Mutating a helical minibinder against a Nonomuraea STAS domain

A protein surface that mixes aromatic side chains with open loops poses a double problem: a partner has to cover the nonpolar groups while satisfying any backbone polar groups it shields from water. The site considered here, on a STAS domain-containing protein from Nonomuraea, was such a surface. No binding was measured; every structure and effect described came from computational prediction.

Target sequence: MSDVQRVDHDTCTVLRLVGAFGSEAEPATRLQEVMNLLPTPACVVLDVTEMTNWDETTVDALIGAGKQAWSEAGWLVVAAAPPGLAERFHAAALPFVLYDTTDDAVAAFGSQR

Starting binder, 63 residues: MRLNREERLEAKRIYAEGRQAFVEAWRSTPGKRRSEANEDMARLFAELMALPNFIKEQDALAQ

This is the structural model for those sequences.
């Protein structure tokens, strides 16, 4: 079971990924739906603290969300990525800056909280 | 300090150029060194994001 939770800040939106992400159908569709609702330019923090499992399809979807944000003059960064996932983000053609915590990523966008 | 309209437009152009330079710096970094570069990129990102926040404040003051 997986979920995408949205928390809005002054200068960015945190999308918290919760649960097991191991199918190309439902988790990728849910993330895409949330991304489509964000104001543009979107400034997104992907918080993966509680993402318990992921596969190649999930990584492709997360990178795709970053490409979407970029194409609309926005940004997407990642918080709490475990080393295996961090490696995948760093292999991507677009810069995915990684932060240890969501608070650090939110601060980078200039939010007070 | 307040910026006039032309100065605000120039700041927006500088930000757009900075975004492109950030991506080019990333693409020029060999993949094996990207984890090492993350701290540098995070520092540059924070510096870059100060500009759109400043522009947003300036646009609000011009209202």
């Amino acid at each position: 079971m997986s979920d995408v939770q949205r928390v809005d800040h002054d200068t960015c939106t945190v999308l918290r990924l919760v649960g097991a992400f191991g199918s190309e159908a439902e988790p990728a569709t849910r993330l895409q739906e949330v991304m489509n609702l964000l104001p543009t330019p979107a400034c997104v923090v992907l918080d993966v603290t509680e993402m318990t499992n992921w596969d190649e399809t999930t990584v492709d979807a997360l990178i795709g969300a970053g490409k979407q944000a970029w194409s609309e003059a926005g940004w997407l960064v990642v918080a709490a990525a475990p080393p295996g996932l961090a490696e995948r983000f760093h292999a991507a053609a677009l810069p995915f800056v990684l932060y240890d915590t969501t608070d650090d990523a939110v601060a980078a966008f200039g939010s007070q909280r | 300090m307040r910026l006039n309209r032309e100065e605000r437009l120039e700041a927006k152009r500088i930000y757009a150029e900075g975004r492109q330079a950030f991506v080019e710096a990333w693409r020029s970094t060999p993949g094996k060194r990207r984890s090492e570069a993350n701290e540098d990129m995070a520092r540059l990102f924070a510096e870059l994001m100060a500009l759109p926040n400043f522009i947003k404040e300036q646009d609000a003051l011009a209202q």

The binder met the target with two helices. Each variant was made from the baseline, the best design up to that point, and compared with it. All mutations were in the binder.

1. R to A at position 19, combined with R to A at position 34, was predicted to weaken binding greatly. In the starting design, R19 on the first helix lay against target W70, A73 and W75 and hydrogen-bonded to the backbone of W70 and G74. R34, on the second helix, rested on target H90 and bonded to the backbone of H90 and A92. Alanine's side chain can donate no hydrogen bond, and no reliable complex emerged. The loss could not be apportioned between the mutations.

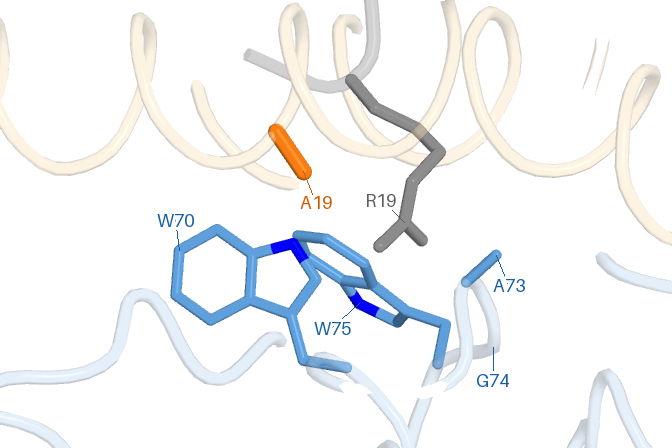
R to A at position 19 beside target W70, A73, G74 and W75, with the old side chain gray, the new one orange and the target blue. Here and below, any dashes link polar atoms that lie close in one sampled model; the text goes by what most predictions agree on, which may be fewer bonds.

2. With R to L at position 19, predicted binding was weaker, and the binder's placement was uncertain. Leucine retains some of arginine's hydrocarbon bulk but has no guanidinium group, suggesting that nonpolar contact alone was insufficient here.

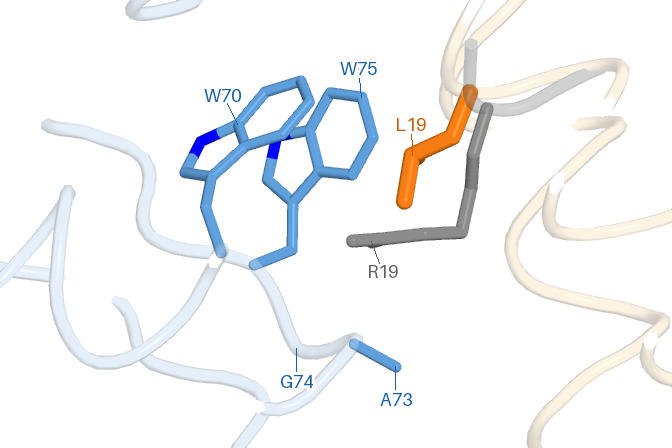
R to L at position 19, with target W70, A73, G74 and W75.

3. Predicted affinity decreased sharply with W to I at position 26 and F to W at position 45. Binder W26 had covered target H90, L94 and P95 and bonded to the A92 backbone, while F45 sat among target W75, V77, A108 and F109. No dependable structure resulted. Losing the indole at 26, crowding at 45, or both could have been responsible.

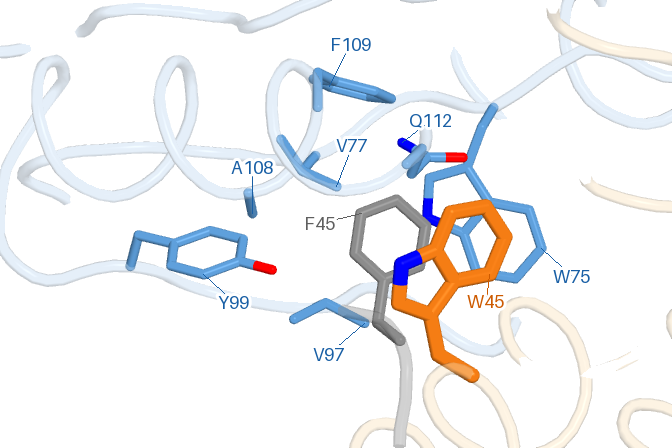
F to W at position 45 among target W75, V77, V97, Y99, A108, F109 and Q112.

4. M to I at position 49 was predicted to strengthen binding. Both side chains touched target W75 and F109, but the stiffer, β-branched isoleucine may have fitted these rings better. Binder Y15 gained packing against W75, while F22 lost target V97 and N38 lost target H90. This variant became the baseline.

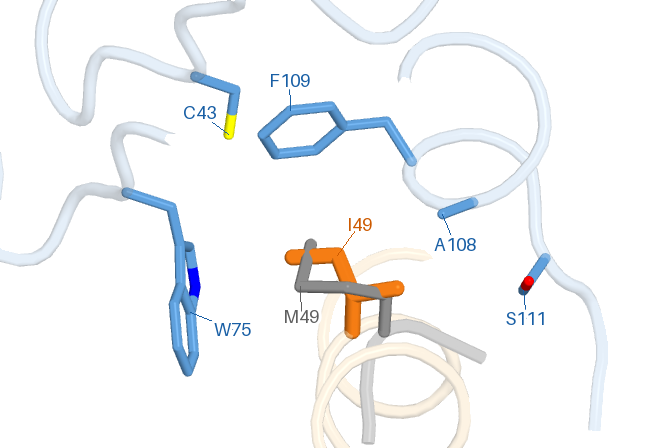
M to I at position 49, with target C43, W75, A108, F109 and S111.

5. F to N at position 22 gave what was expected to be a much weaker binder. The phenyl ring, on the first helix, had rested against target W75 and P95. A small polar amide probably covered that nonpolar patch poorly, and the variant could not be placed with confidence.

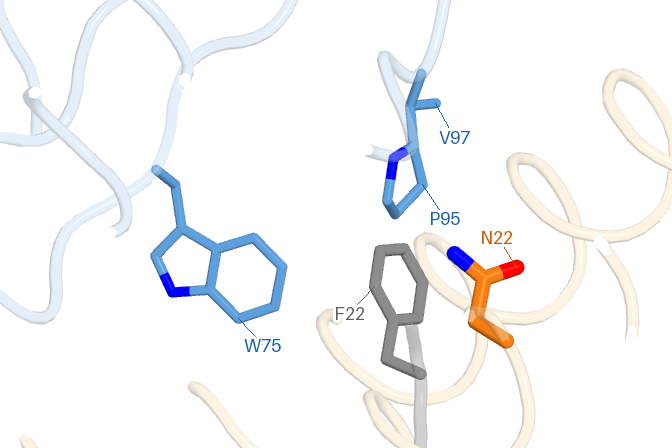
F to N at position 22, overlaid on the earlier design's pose, near target W75, P95 and V97.

6. R to H at position 34 left predicted affinity essentially unchanged. Histidine kept the packing on target H90 and the bond to its backbone, but missed the A92 backbone. Binder N38 regained H90 and A50 reached target S111, perhaps in compensation. The baseline kept arginine.

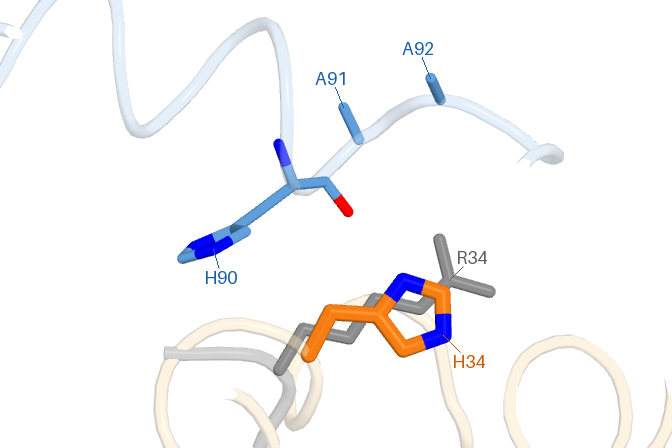
R to H at position 34, facing target H90, A91 and A92.

7. For L to V at position 44 together with I to M at position 49, predicted binding was weaker. Neither side chain at 44 made a lasting target contact. Methionine still touched target W75 and F109, but the neighboring contact changes of variant 4 were reversed. That agreed with a preference for isoleucine, although valine might also have contributed.

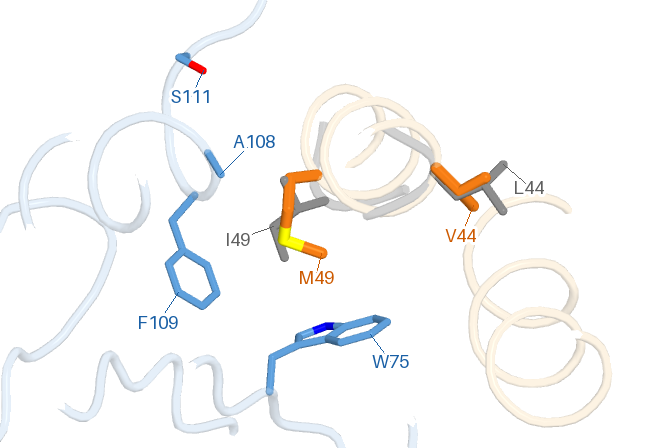
I to M at position 49 and L to V at position 44, with target W75, A108, F109 and S111.

8. R to Q at position 34 was predicted to weaken binding substantially. Glutamine packed against target H90 and bonded to its side chain, but no longer to the H90 or A92 backbone. Binder W26 also lost its bond to A92. Since histidine had been tolerated, reaching the H90 backbone seemed to matter more than having arginine itself.

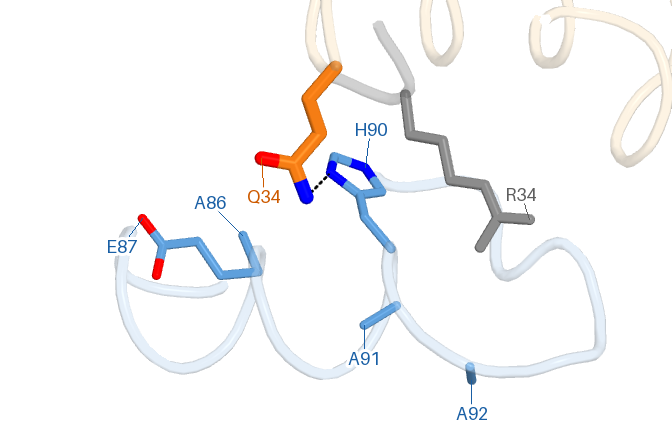
R to Q at position 34, with target A86, E87, H90, A91 and A92.

9. On changing Y to F at position 15, predicted affinity decreased steeply. The ring, on the first helix, still lay against target W75, but removing the hydroxyl removed its hydrogen bond to that residue. New contacts from binder W26 to the target L94 backbone and from F45 to target V97 did not compensate, pointing to an important role for the hydroxyl.

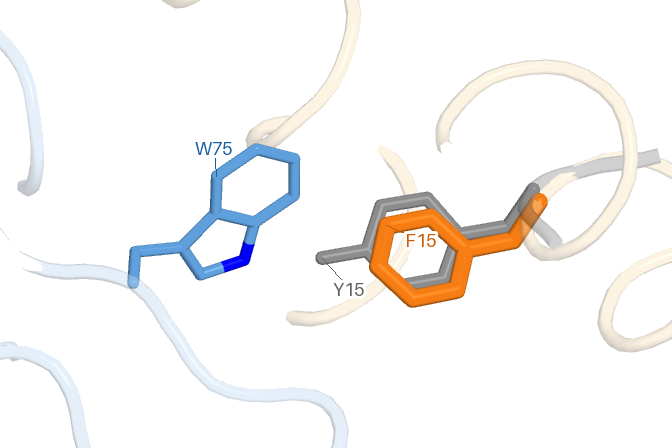
Y to F at position 15 beside target W75.

10. The variant with R to H at position 19 was expected to be a far weaker binder. Histidine preserved packing on target W70, A73 and W75 and the bond to the G74 backbone, but lost the bond to the W70 backbone. Binder F22, W26 and F45 added contacts, to no avail. Arginine's reach and multiple donors probably suited this spot, though the contacts did not explain why histidine fared worse than leucine.

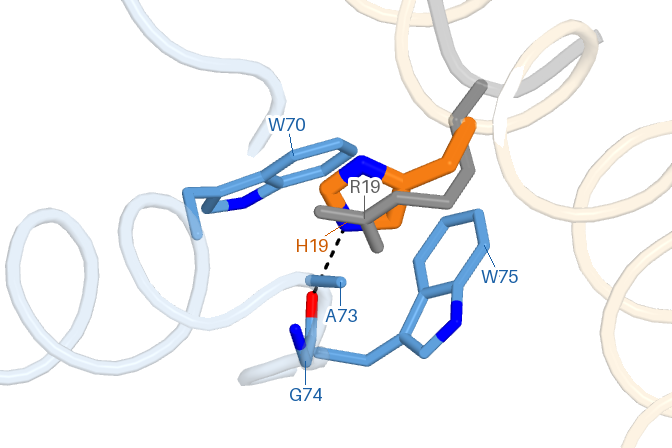
R to H at position 19, with target W70, A73, G74 and W75.

11. Predicted affinity increased with V to L at position 23 and R to Q at position 27, both on the first helix. Leucine kept valine's contacts with target W70 and P95 and extended to L94, whereas either residue at 27 only grazed target A93. Binder W26 gained a bond to the L94 backbone, and A50 and L51 reached target S111 and R113, respectively. Fuller nonpolar packing at 23 was a plausible cause, but neither mutation was tested alone. Both entered the baseline.

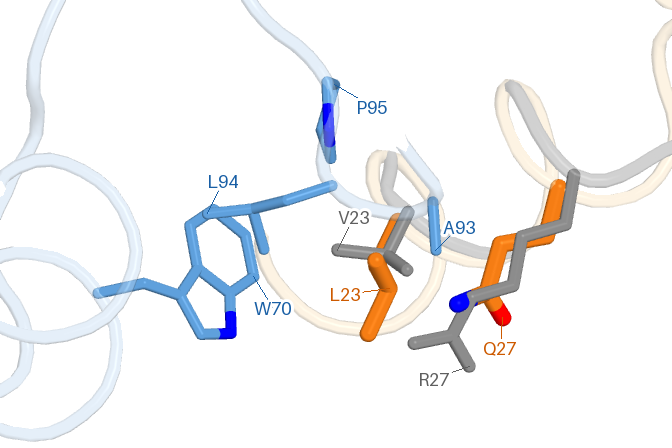
V to L at position 23 and R to Q at position 27, near target W70, A93, L94 and P95.

12. L to Q at position 48 was predicted to weaken binding severely. From the second helix, leucine had leaned on target W75. With glutamine no trustworthy arrangement was found, possibly because an amide is costly to bury beside that indole.

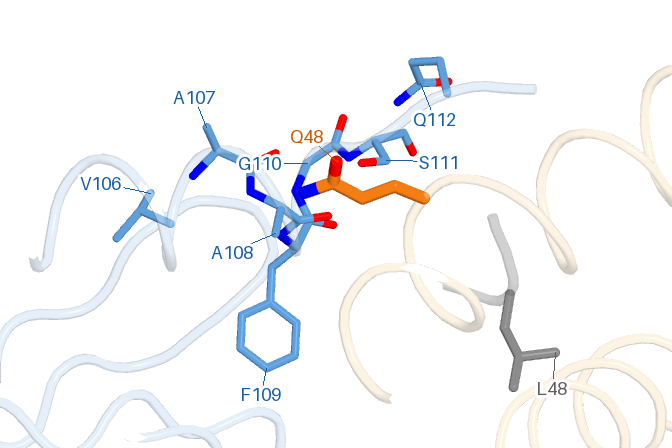
L to Q at position 48, overlaid on the earlier design's pose, with target V106 through Q112.

13. With R to L at position 34 and N to V at position 38, predicted binding was much weaker. R34 had bonded to the target backbone at H90 and A92, and N38 had packed on target L98 and bonded to its backbone. Neither replacement side chain can form hydrogen bonds, a likely reason the binding geometry became uncertain, though their separate effects were unknown.

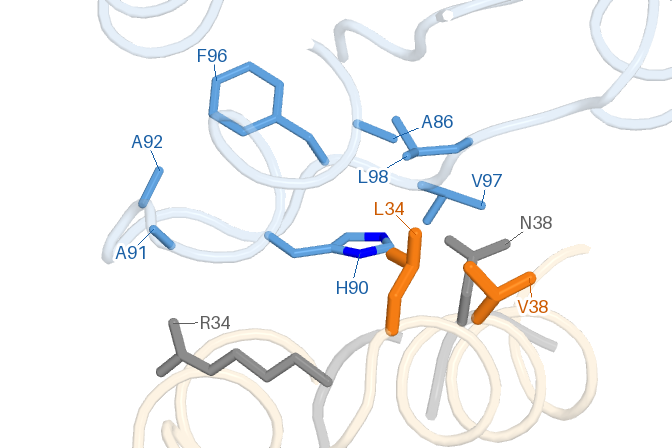
R to L at position 34 and N to V at position 38, overlaid on the earlier design's pose, near target A86, H90, A91, A92 and F96 through L98.

14. I to L at position 49 caused a large decrease in predicted affinity. Leucine still met target W75 and F109, but binder F22 lost target W70 and A50 lost target S111 and R113, while N38 regained target H90. Like methionine, leucine lacks a β-branch, so side-chain shape may have influenced how the helices settled.

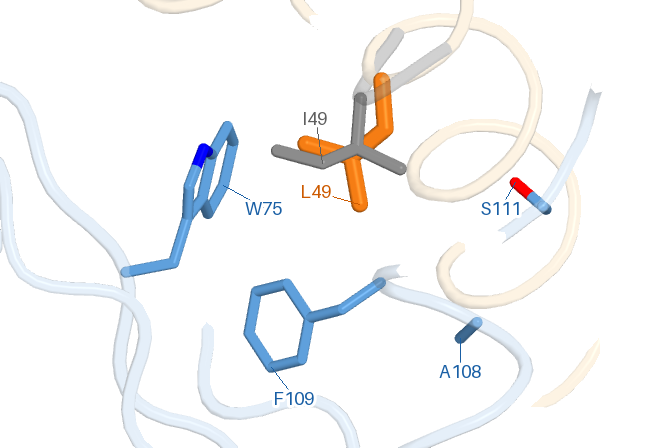
I to L at position 49, with target W75, A108, F109 and S111.

15. R to Q at position 34, now on the newer baseline, was predicted to weaken binding greatly. Glutamine touched target H90 but made no hydrogen bond to the target. Binder F22 lost target W70, and L51 and F54 lost target R113, despite gains around target A93, F96 and V97. This again suggested a need to engage the H90 backbone.

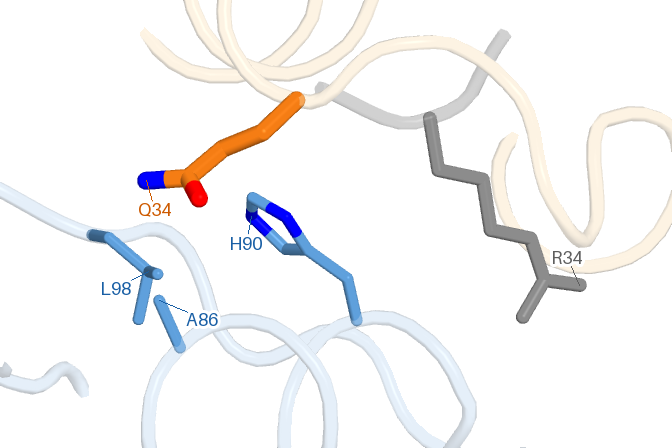
R to Q at position 34, with the old binder overlaid on the new pose, near target A86, H90 and L98.

16. P to R at position 52 gave what was expected to be a much stronger binder. Proline had made no persistent target contact, whereas arginine reached target C43. Binder F45 gained target V97, while A42 lost target Y99 and L51 lost target R113. Besides adding contact, the mutation restored a backbone NH and may have relieved strain in the second helix. It joined the baseline.

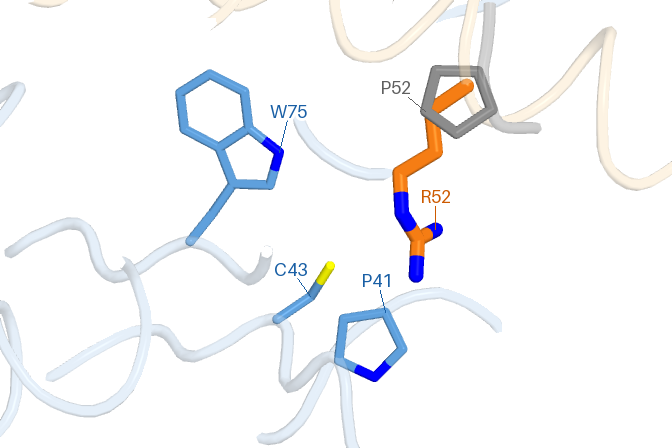
P to R at position 52, with target P41, C43 and W75.

Variant 16 was the best design overall, carrying L23, Q27, I49 and R52. Its modelled interface was confident, and its predicted binding was far stronger than that of the starting design.

Final binder: MRLNREERLEAKRIYAEGRQAFLEAWQSTPGKRRSEANEDMARLFAELIALRNFIKEQDALAQ

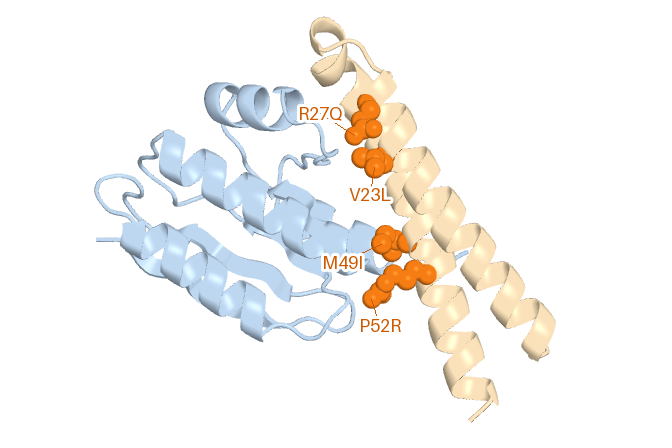
The final complex, with the target pale blue, the binder pale orange and side chains that differ from the start as orange spheres.

The predictions favored a binder that enclosed target W75 with an aromatic ring at 22, leucine at 48 and β-branched isoleucine at 49, plus a tyrosine hydroxyl at 15. They also favored side chains that bonded to the target backbone: arginine at 19 for W70 and G74, and arginine or histidine at 34 for H90. Arginine was strongly preferred to proline at 52, beside target C43. Binder L23, W26, N38 and F45 completed the main contact surface, though they were tested only in combinations. The changes to avoid, by these predictions, were polar amides at 22 or 48, loss of the hydroxyl at 15, shorter replacements at 19, glutamine at 34, and leucine or methionine at 49.